Target, 5-hydroxyisourate hydrolase: MGRLTTHVLDTSTGRPAGGLTIELFRSGRDEAILTATTNSDGRLDSPLLEGAPLTPGAYELRFHVADYFRGAGVTLPDPPFLDVVPIRFGIADATAHYHVPLLISPYGYSTYRGS

Starting nanobody binder, numbered sequentially along its chain: QVQLVESGGALVQPGGSLRLSCAASGFTFSDADMRWYRQAPGKEREWVAGIEARSGYTSYEDSVEGRFTISRDDARNTVYLQMNSLKPEDTAVYYCAATLKISSNVYLNYWGQGTQVTVSS

Predicted structure:
């Protein structure tokens, strides 16, 4: 029932960001509880968390945007303006669906809670 | 319950050897890629070595290649790290990790609690 999902859109091209590496952490921890790579639609083929592993608490997603843009052929400065974008959020109700999308360009990003 | 329990950490002199073990339970061990990580005080956790499920393909971080050997025993649900020619720079808490494929592009990681290795000069 409860799920954590994401979707990455590349606003610089207007297309989904495929092949982008995502890591999930519990807040304050340095070991990833999940790693994933977006498919050609900028999505994952399964939720990041679903069922028993989805517990209330604070989390951080890390999106490896610079690696994505380099892989897409974009020349970035050194260091890039955006490298790894962290999104910190809380899950209060483990039975709910949490959709945490990311819109990216080389110089900007936005997120929100979707549905 | 998934459990990874590391053992074999000790105090050793430079140039010495240690063998770390990681006993696993609560998942199908033969399906998991097994990895060792380490974390020195004040530093981020870093990958050390990995061994793939089934194929047994091994890979190593550059600074340990040639000195450390990862191996697995699927019958005993155990992964090992043989560490030779130890240097003070190898001092860290060593963590065992198991990675299971959930879907084509999502991987779940399980972590042990770590074992301390100290190489004193």
């Amino acid at each position: 029932m409860g799920r954590l999902t994401t979707h990455v859109l590349d606003t610089s091209t207007g297309r989904p960001a495929g092949g982008l590496t995502i890591e999930l952490f519990r807040s304050g921890r340095d070991e990833a509880i999940l790693t994933a790579t977006t498919n050609s639609d900028g999505r994952l083929d399964s939720p990041l968390l679903e069922g028993a592993p989805l517990t209330p608490g604070a989390y951080e997603l890390r999106f490896h945007v610079a690696d994505y843009f380099r892989g897409a052929g974009v020349t970035l400065p050194d260091p890039p303006f955006l490298d790894v974008v962290p999104i910190r959020f809380g899950i209060a109700d483990a039975t709910a669906h949490y959709h945490v999308p990311l819109l990216i360009s080389p110089y900007g990003y936005s997120t929100y809670r979707g549905s | 319950q998934v459990q990874l329990v590391e053992s074999g950490g000790a105090l050793v002199q430079p140039g010495g050897s240690l063998r770390l073990s990681c006993a696993a339970s609560g998942f199908t061990f033969s399906d998991a890629d097994m990895r060792w990580y380490r974390q020195a005080p004040g530093k981020e956790r870093e990958w050390v070595a990995g061994i793939e499920a089934r194929s047994g393909y091994t890979s190593y971080e550059d600074s340990v290649e040639g000195r450390f050997t990862i191996s697995r025993d699927d019958a005993r649900n155990t992964v090992y790290l043989q560490m030779n020619s130890l240097k003070p720079e190898d001092t860290a808490v060593y963590y065992c990790a198991a990675t299971l494929k959930i879907s084509s592009n999502v991987y779940l990681n399980y972590w042990g609690q770590g074992t301390q290795v100290t190489v004193s000069s």

All structures and binding changes described here are computed predictions, not measurements.

What does Val106→Ile do in the binder's CDR3 loop?

Prediction: The effect on binding is negative. Val106 rests against the target's Leu34, Ala36 and Leu44, and with isoleucine the model finds no reliable binding pose. This hydrophobic patch may have too little room for even one more carbon.

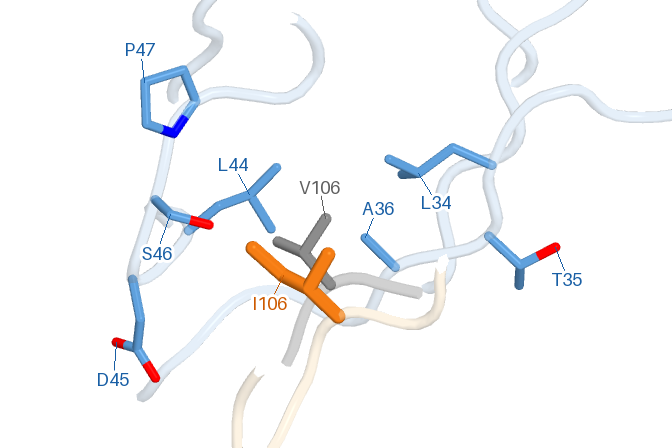
Val106→Ile, with the old side chain in gray, the new one in orange and target residues including Leu34, Ala36 and Leu44 in blue. Only one of the repeated predictions is pictured each time, with dashes for its possible hydrogen bonds; the text counts only contacts that most of the models share.

What about Asn109→Phe, further along CDR3?

Prediction: This mutation has a negative effect. Asn109 hydrogen-bonds to the backbone of target Ala32 and lies against Ile33, pairing with it backbone to backbone. The variant cannot be placed with confidence, but phenylalanine has no side-chain hydrogen bond to offer, which may be the cost.

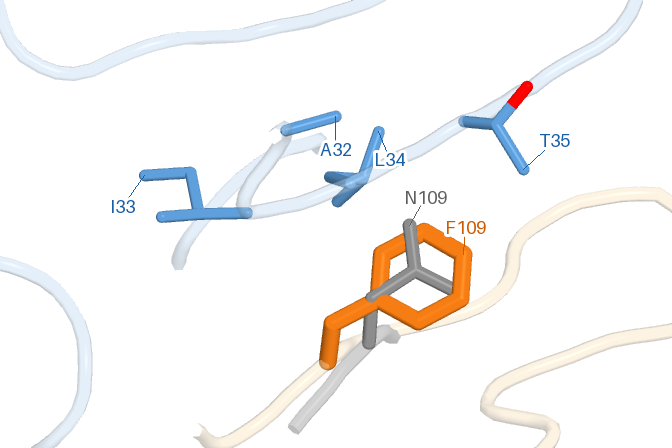
Asn109→Phe beside target Ala32, Ile33, Leu34 and Thr35.

How does the binder respond to Tyr107→Lys in CDR3?

Prediction: The effect is neutral, and tyrosine stays. Both residues make the same backbone-to-backbone hydrogen bond with target Thr35. A contact made through the main chain probably explains why such a different side chain is tolerated.

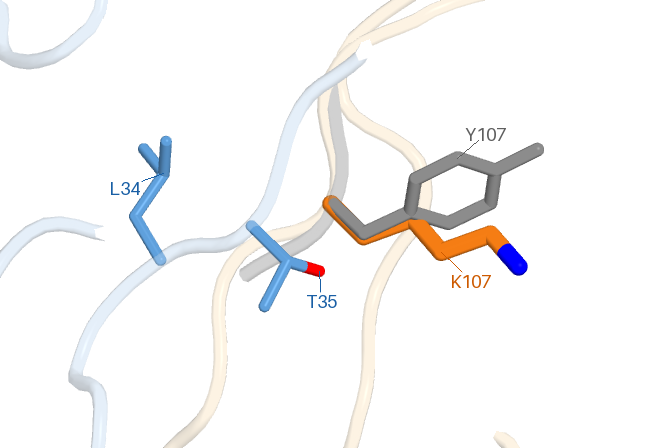
Tyr107→Lys with target Leu34 and Thr35.

What happens with Val106→Thr?

Prediction: The effect is negative. Threonine has nearly the shape of valine but replaces a methyl group with a hydroxyl. No dependable pose emerges, and a likely reason is that a polar group is costly to bury against the target's Leu34, Ala36 and Leu44.

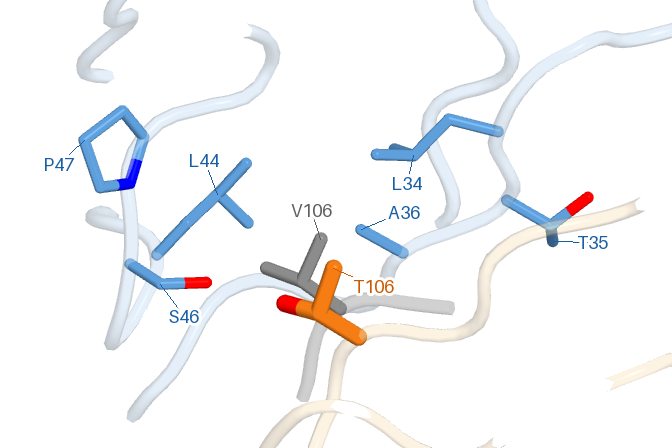
Val106→Thr among target residues including Leu34, Ala36 and Leu44.

How does a design with Asn109→Glu fare?

Prediction: A strongly negative effect follows. Asparagine's bonds to target Ala32 and Ile33 give way to an uncertain pose. Glutamate's charged side chain cannot donate a hydrogen bond, and it may also be unwelcome on a stretch of the target that carries Asp30 and Glu31.

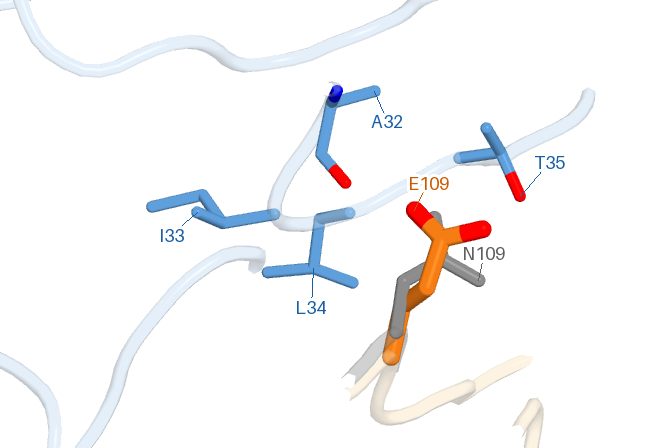
Asn109→Glu laid onto the earlier design's pose, beside target Ala32 to Thr35.

What comes of Ser104→Gly in CDR3?

Prediction: Its effect is negative. Ser104 hydrogen-bonds to target Asp45, whereas the glycine design has no well-defined placement. Removing the hydroxyl and making the loop more flexible could both contribute.

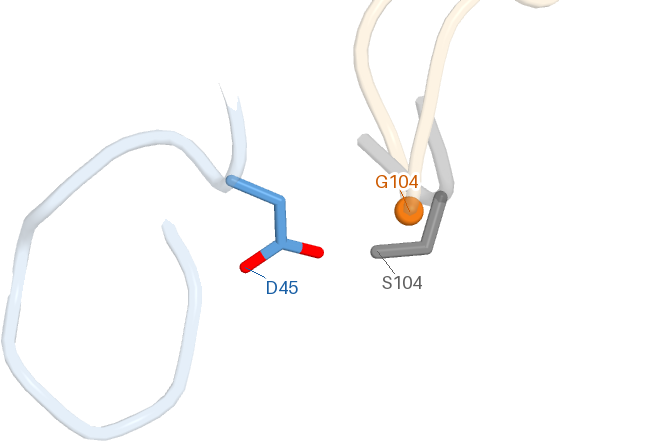
Ser104→Gly next to target Asp45.

And Ser103→Ile, one position earlier in the binder?

Prediction: The effect is strongly negative. Ser103 sits against target Asp45 and hydrogen-bonds to Ser46. The model cannot settle on a pose with isoleucine, whose branched, nonpolar side chain plausibly crowds this polar target loop.

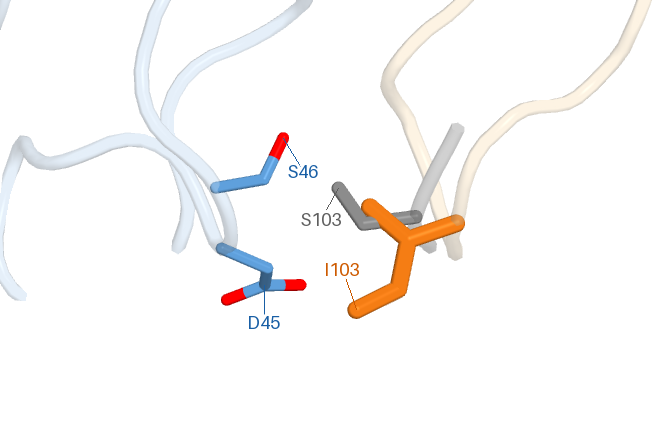
Ser103→Ile beside target Asp45 and Ser46.

What does Ser103→Arg do at the same position?

Prediction: It has a negative effect. Arginine could in principle pair with target Asp45, but no trustworthy pose replaces serine's contacts with Asp45 and Ser46. Taken with the isoleucine result, this suggests that bulk is a problem here even when the charge looks suitable.

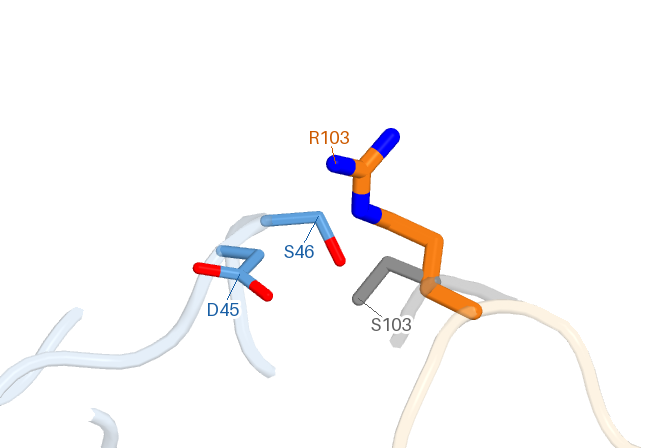
Ser103→Arg with target Asp45 and Ser46.

How does Ile102→Phe in CDR3 affect the design?

Prediction: The effect comes out negative. Ile102 only grazes target Ser46, and the phenylalanine variant's position on the target is uncertain. So light a contact does not explain the loss.

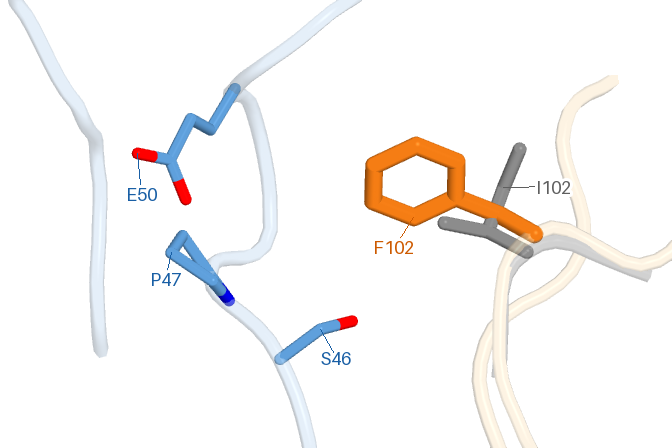
Ile102→Phe near target Ser46, Pro47 and Glu50.

What follows from Asn109→His?

Prediction: The effect is strongly positive, and this replaces the starting sequence as the best design so far. Histidine keeps the backbone pairing with target Ile33 and trades the hydrogen bond to Ala32 for one to Thr35. It also lies along the target from Ala32 to Thr35, where asparagine packed only against Ile33, and binder Leu108 gains contact with target Pro53. The ring seems to suit this strand because it combines a flat packing surface with the hydrogen bonding that phenylalanine lacks.

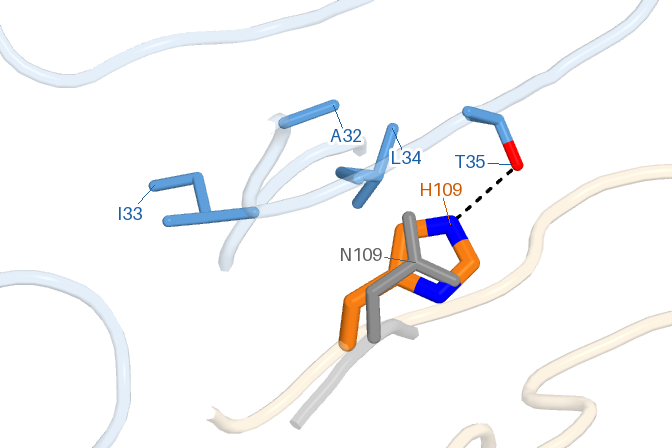
Asn109→His alongside target Ala32, Ile33, Leu34 and Thr35.

With His109 carried forward, what does Tyr107→Phe do?

Prediction: Binding is essentially unchanged, so tyrosine is kept. The main-chain hydrogen bond to target Thr35 persists, and tyrosine's hydroxyl appears to add little.

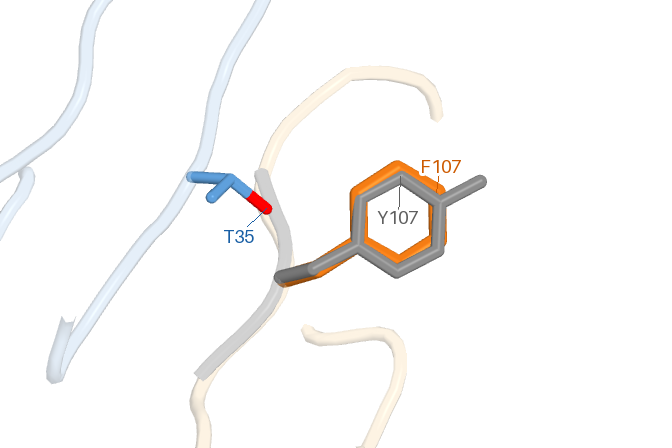
Tyr107→Phe next to target Thr35.

What is the result of Ser103→Gly?

Prediction: The effect is positive, and Gly103 joins His109 in the best design so far. Serine's contacts with target Asp45 and Ser46 disappear, and glycine makes no lasting contact of its own. Binder Ser104 now rests against Asp45 instead of hydrogen-bonding to it, while binder Asn105 loses a hydrogen bond to the backbone of target Thr37 and its packing against Leu44. These changes do not account for a gain. Glycine may let the loop turn with less strain, which would fit the poorer results with larger residues.

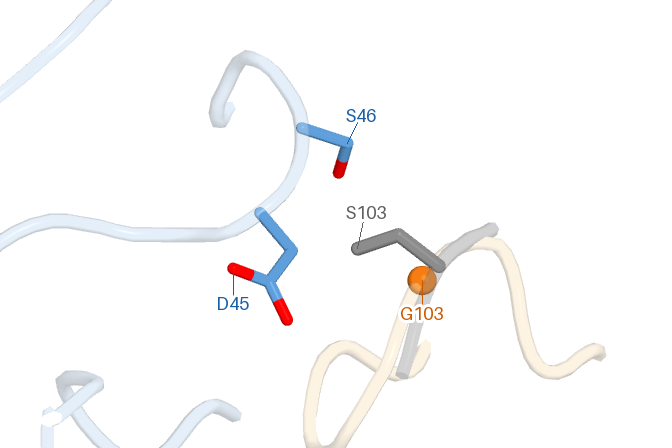
Ser103→Gly beside target Asp45 and Ser46.

How does Ser104→Gly fare now that its neighbor is Gly103?

Prediction: Here the effect is strongly negative. Serine packs against target Asp45, which glycine hardly reaches. Binder Asn105 regains its hydrogen bond to the backbone of target Thr37, but that evidently does not compensate. Glycine loses in both backgrounds, suggesting that serine matters for meeting Asp45 or for holding the loop's shape.

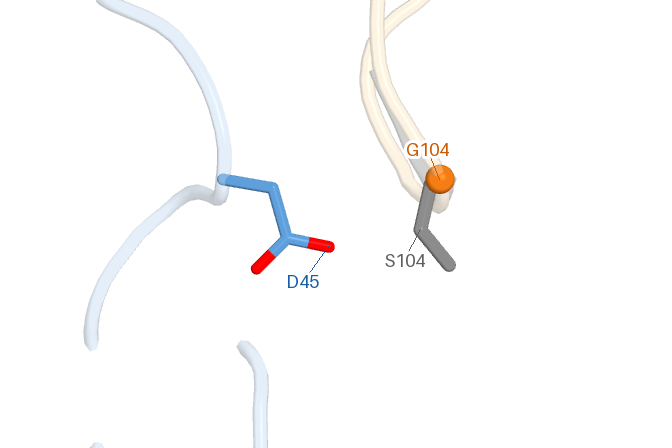
Ser104→Gly shown with target Asp45.

What about Tyr107→His?

Prediction: The mutation has a large negative effect. The backbone bond to target Thr35 survives. Elsewhere, binder Ile102 gains a backbone hydrogen bond to target Ser46, binder Val106 gains contact with target Leu44, and binder Ser104 switches from packing against target Asp45 to hydrogen-bonding with it. The contacts leave this loss unexplained.

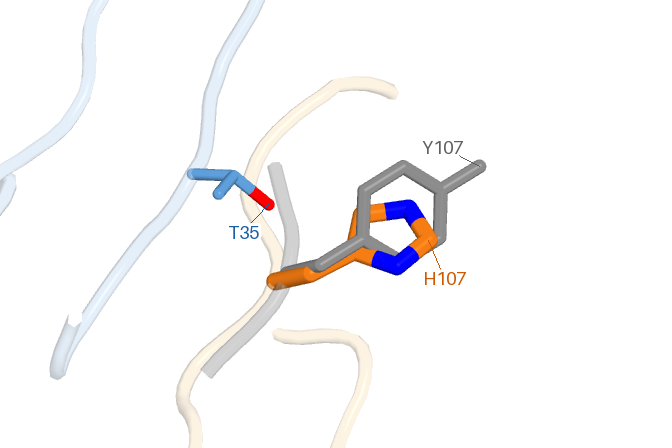
Tyr107→His beside target Thr35.

What does Leu108→Arg change in CDR3?

Prediction: Its effect is positive, and Arg108 is added to the best design so far. In the design it is made from, Leu108 only brushes target Ile33. Arginine hydrogen-bonds to the backbone of target Leu48 and lies against Pro53, probably because its long stem and polar tip can reach that loop. Binder Ile102 also gains packing and a backbone hydrogen bond with target Ser46.

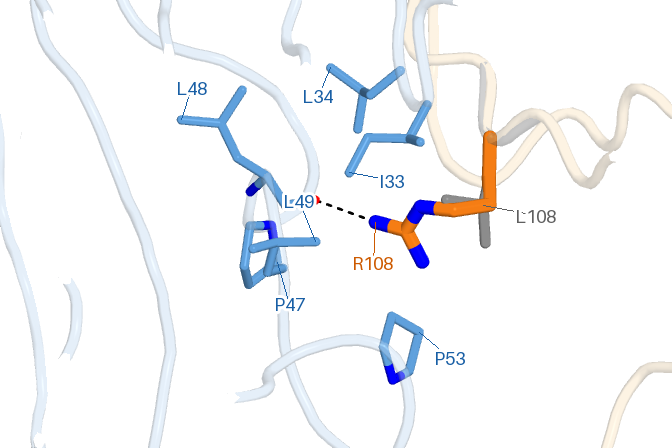
Leu108→Arg among target residues including Ile33, Leu48 and Pro53.

How does this design respond to Tyr107→Gly?

Prediction: The effect is strongly negative, and no convincing pose is found. Although tyrosine bonds to target Thr35 through its backbone, glycine may leave that backbone too flexible to stay paired. Lysine and phenylalanine may support the strand as tyrosine does, though histidine shows that having a side chain is not enough.

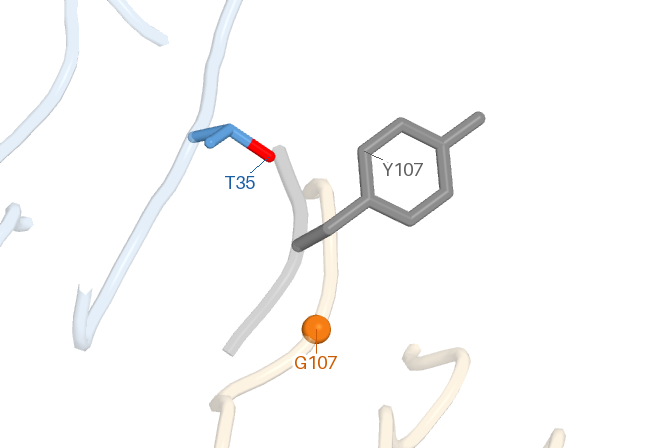
Tyr107→Gly laid onto the earlier design's pose, next to target Thr35.

What happens with His109→Thr?

Prediction: A large negative effect results. His109 here covers target Ala32, Ile33 and Leu34 and hydrogen-bonds to Ile33 and Thr35, while the threonine variant cannot be reliably positioned. Threonine is polar, but probably too short to span the same stretch.

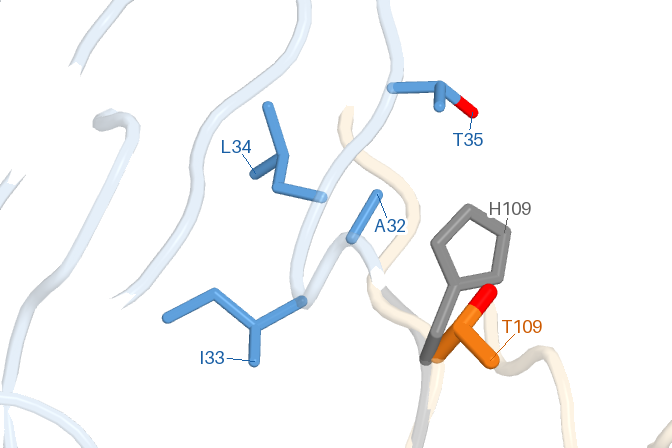
His109→Thr laid onto the earlier design's pose, beside target Ala32 to Thr35.

How does Val106→Gln affect the binder?

Prediction: The effect is strongly negative. Valine nestles against target Leu34 and Ala36, and with glutamine the pose becomes uncertain. Being both longer and polar, glutamine may combine the drawbacks suggested by isoleucine and threonine.

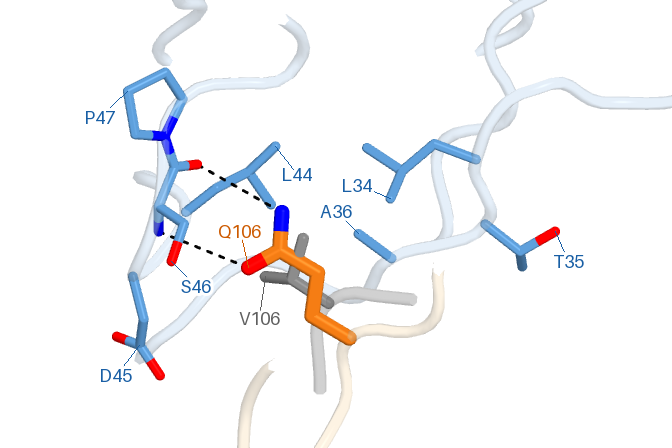
Val106→Gln among target residues including Leu34, Ala36 and Leu44.

Which design is best overall?

The best carries Ser103→Gly, Leu108→Arg and Asn109→His. Their combined predicted effect against the start is strongly positive, and the interface is modelled with confidence.

Its sequence is: QVQLVESGGALVQPGGSLRLSCAASGFTFSDADMRWYRQAPGKEREWVAGIEARSGYTSYEDSVEGRFTISRDDARNTVYLQMNSLKPEDTAVYYCAATLKIGSNVYRHYWGQGTQVTVSS

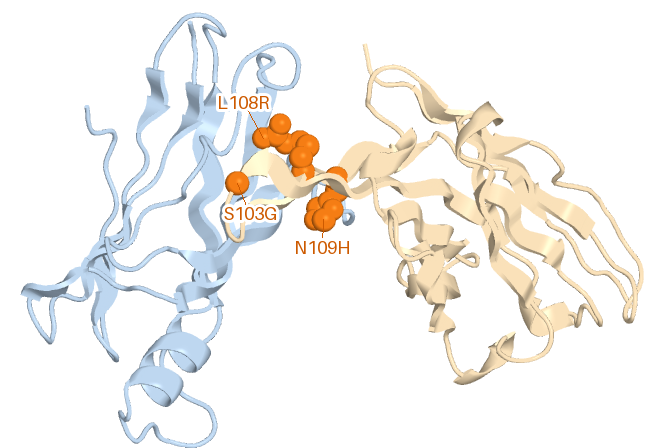
The whole final complex, with the target in pale blue, the binder in pale orange and the side chains that differ from the start as orange spheres.

What does this target want from a binder?

The predictions favor a CDR3 that runs along the target's strand, with binder Asn105, Tyr107 and His109 pairing backbone to backbone with target Thr37, Thr35 and Ile33. The framework holds the adjoining acidic loop: binder Gln39 hydrogen-bonds to target Asp30, binder Arg45 forms salt bridges with Asp30 and Glu31 despite the target's nearby Arg29, and binder Trp111 contacts target Glu31 and Ala32. These framework residues and Asn105 are not varied, so alternatives to them remain untested.

Among the binder's side chains, the predictions favor a ring that both packs and hydrogen-bonds at 109 (histidine), a small hydrophobic residue at 106 (valine) and a long hydrogen-bond donor at 108 (arginine). Near target Asp45 and Ser46, they favor glycine at 103 and serine at 104. Position 107 accepts tyrosine, phenylalanine or lysine in the backgrounds tried.

They weigh against larger or polar residues at 106, bulk at 103, phenylalanine at 102, glycine at 104 or 107, histidine at 107, and phenylalanine, glutamate or threonine at 109.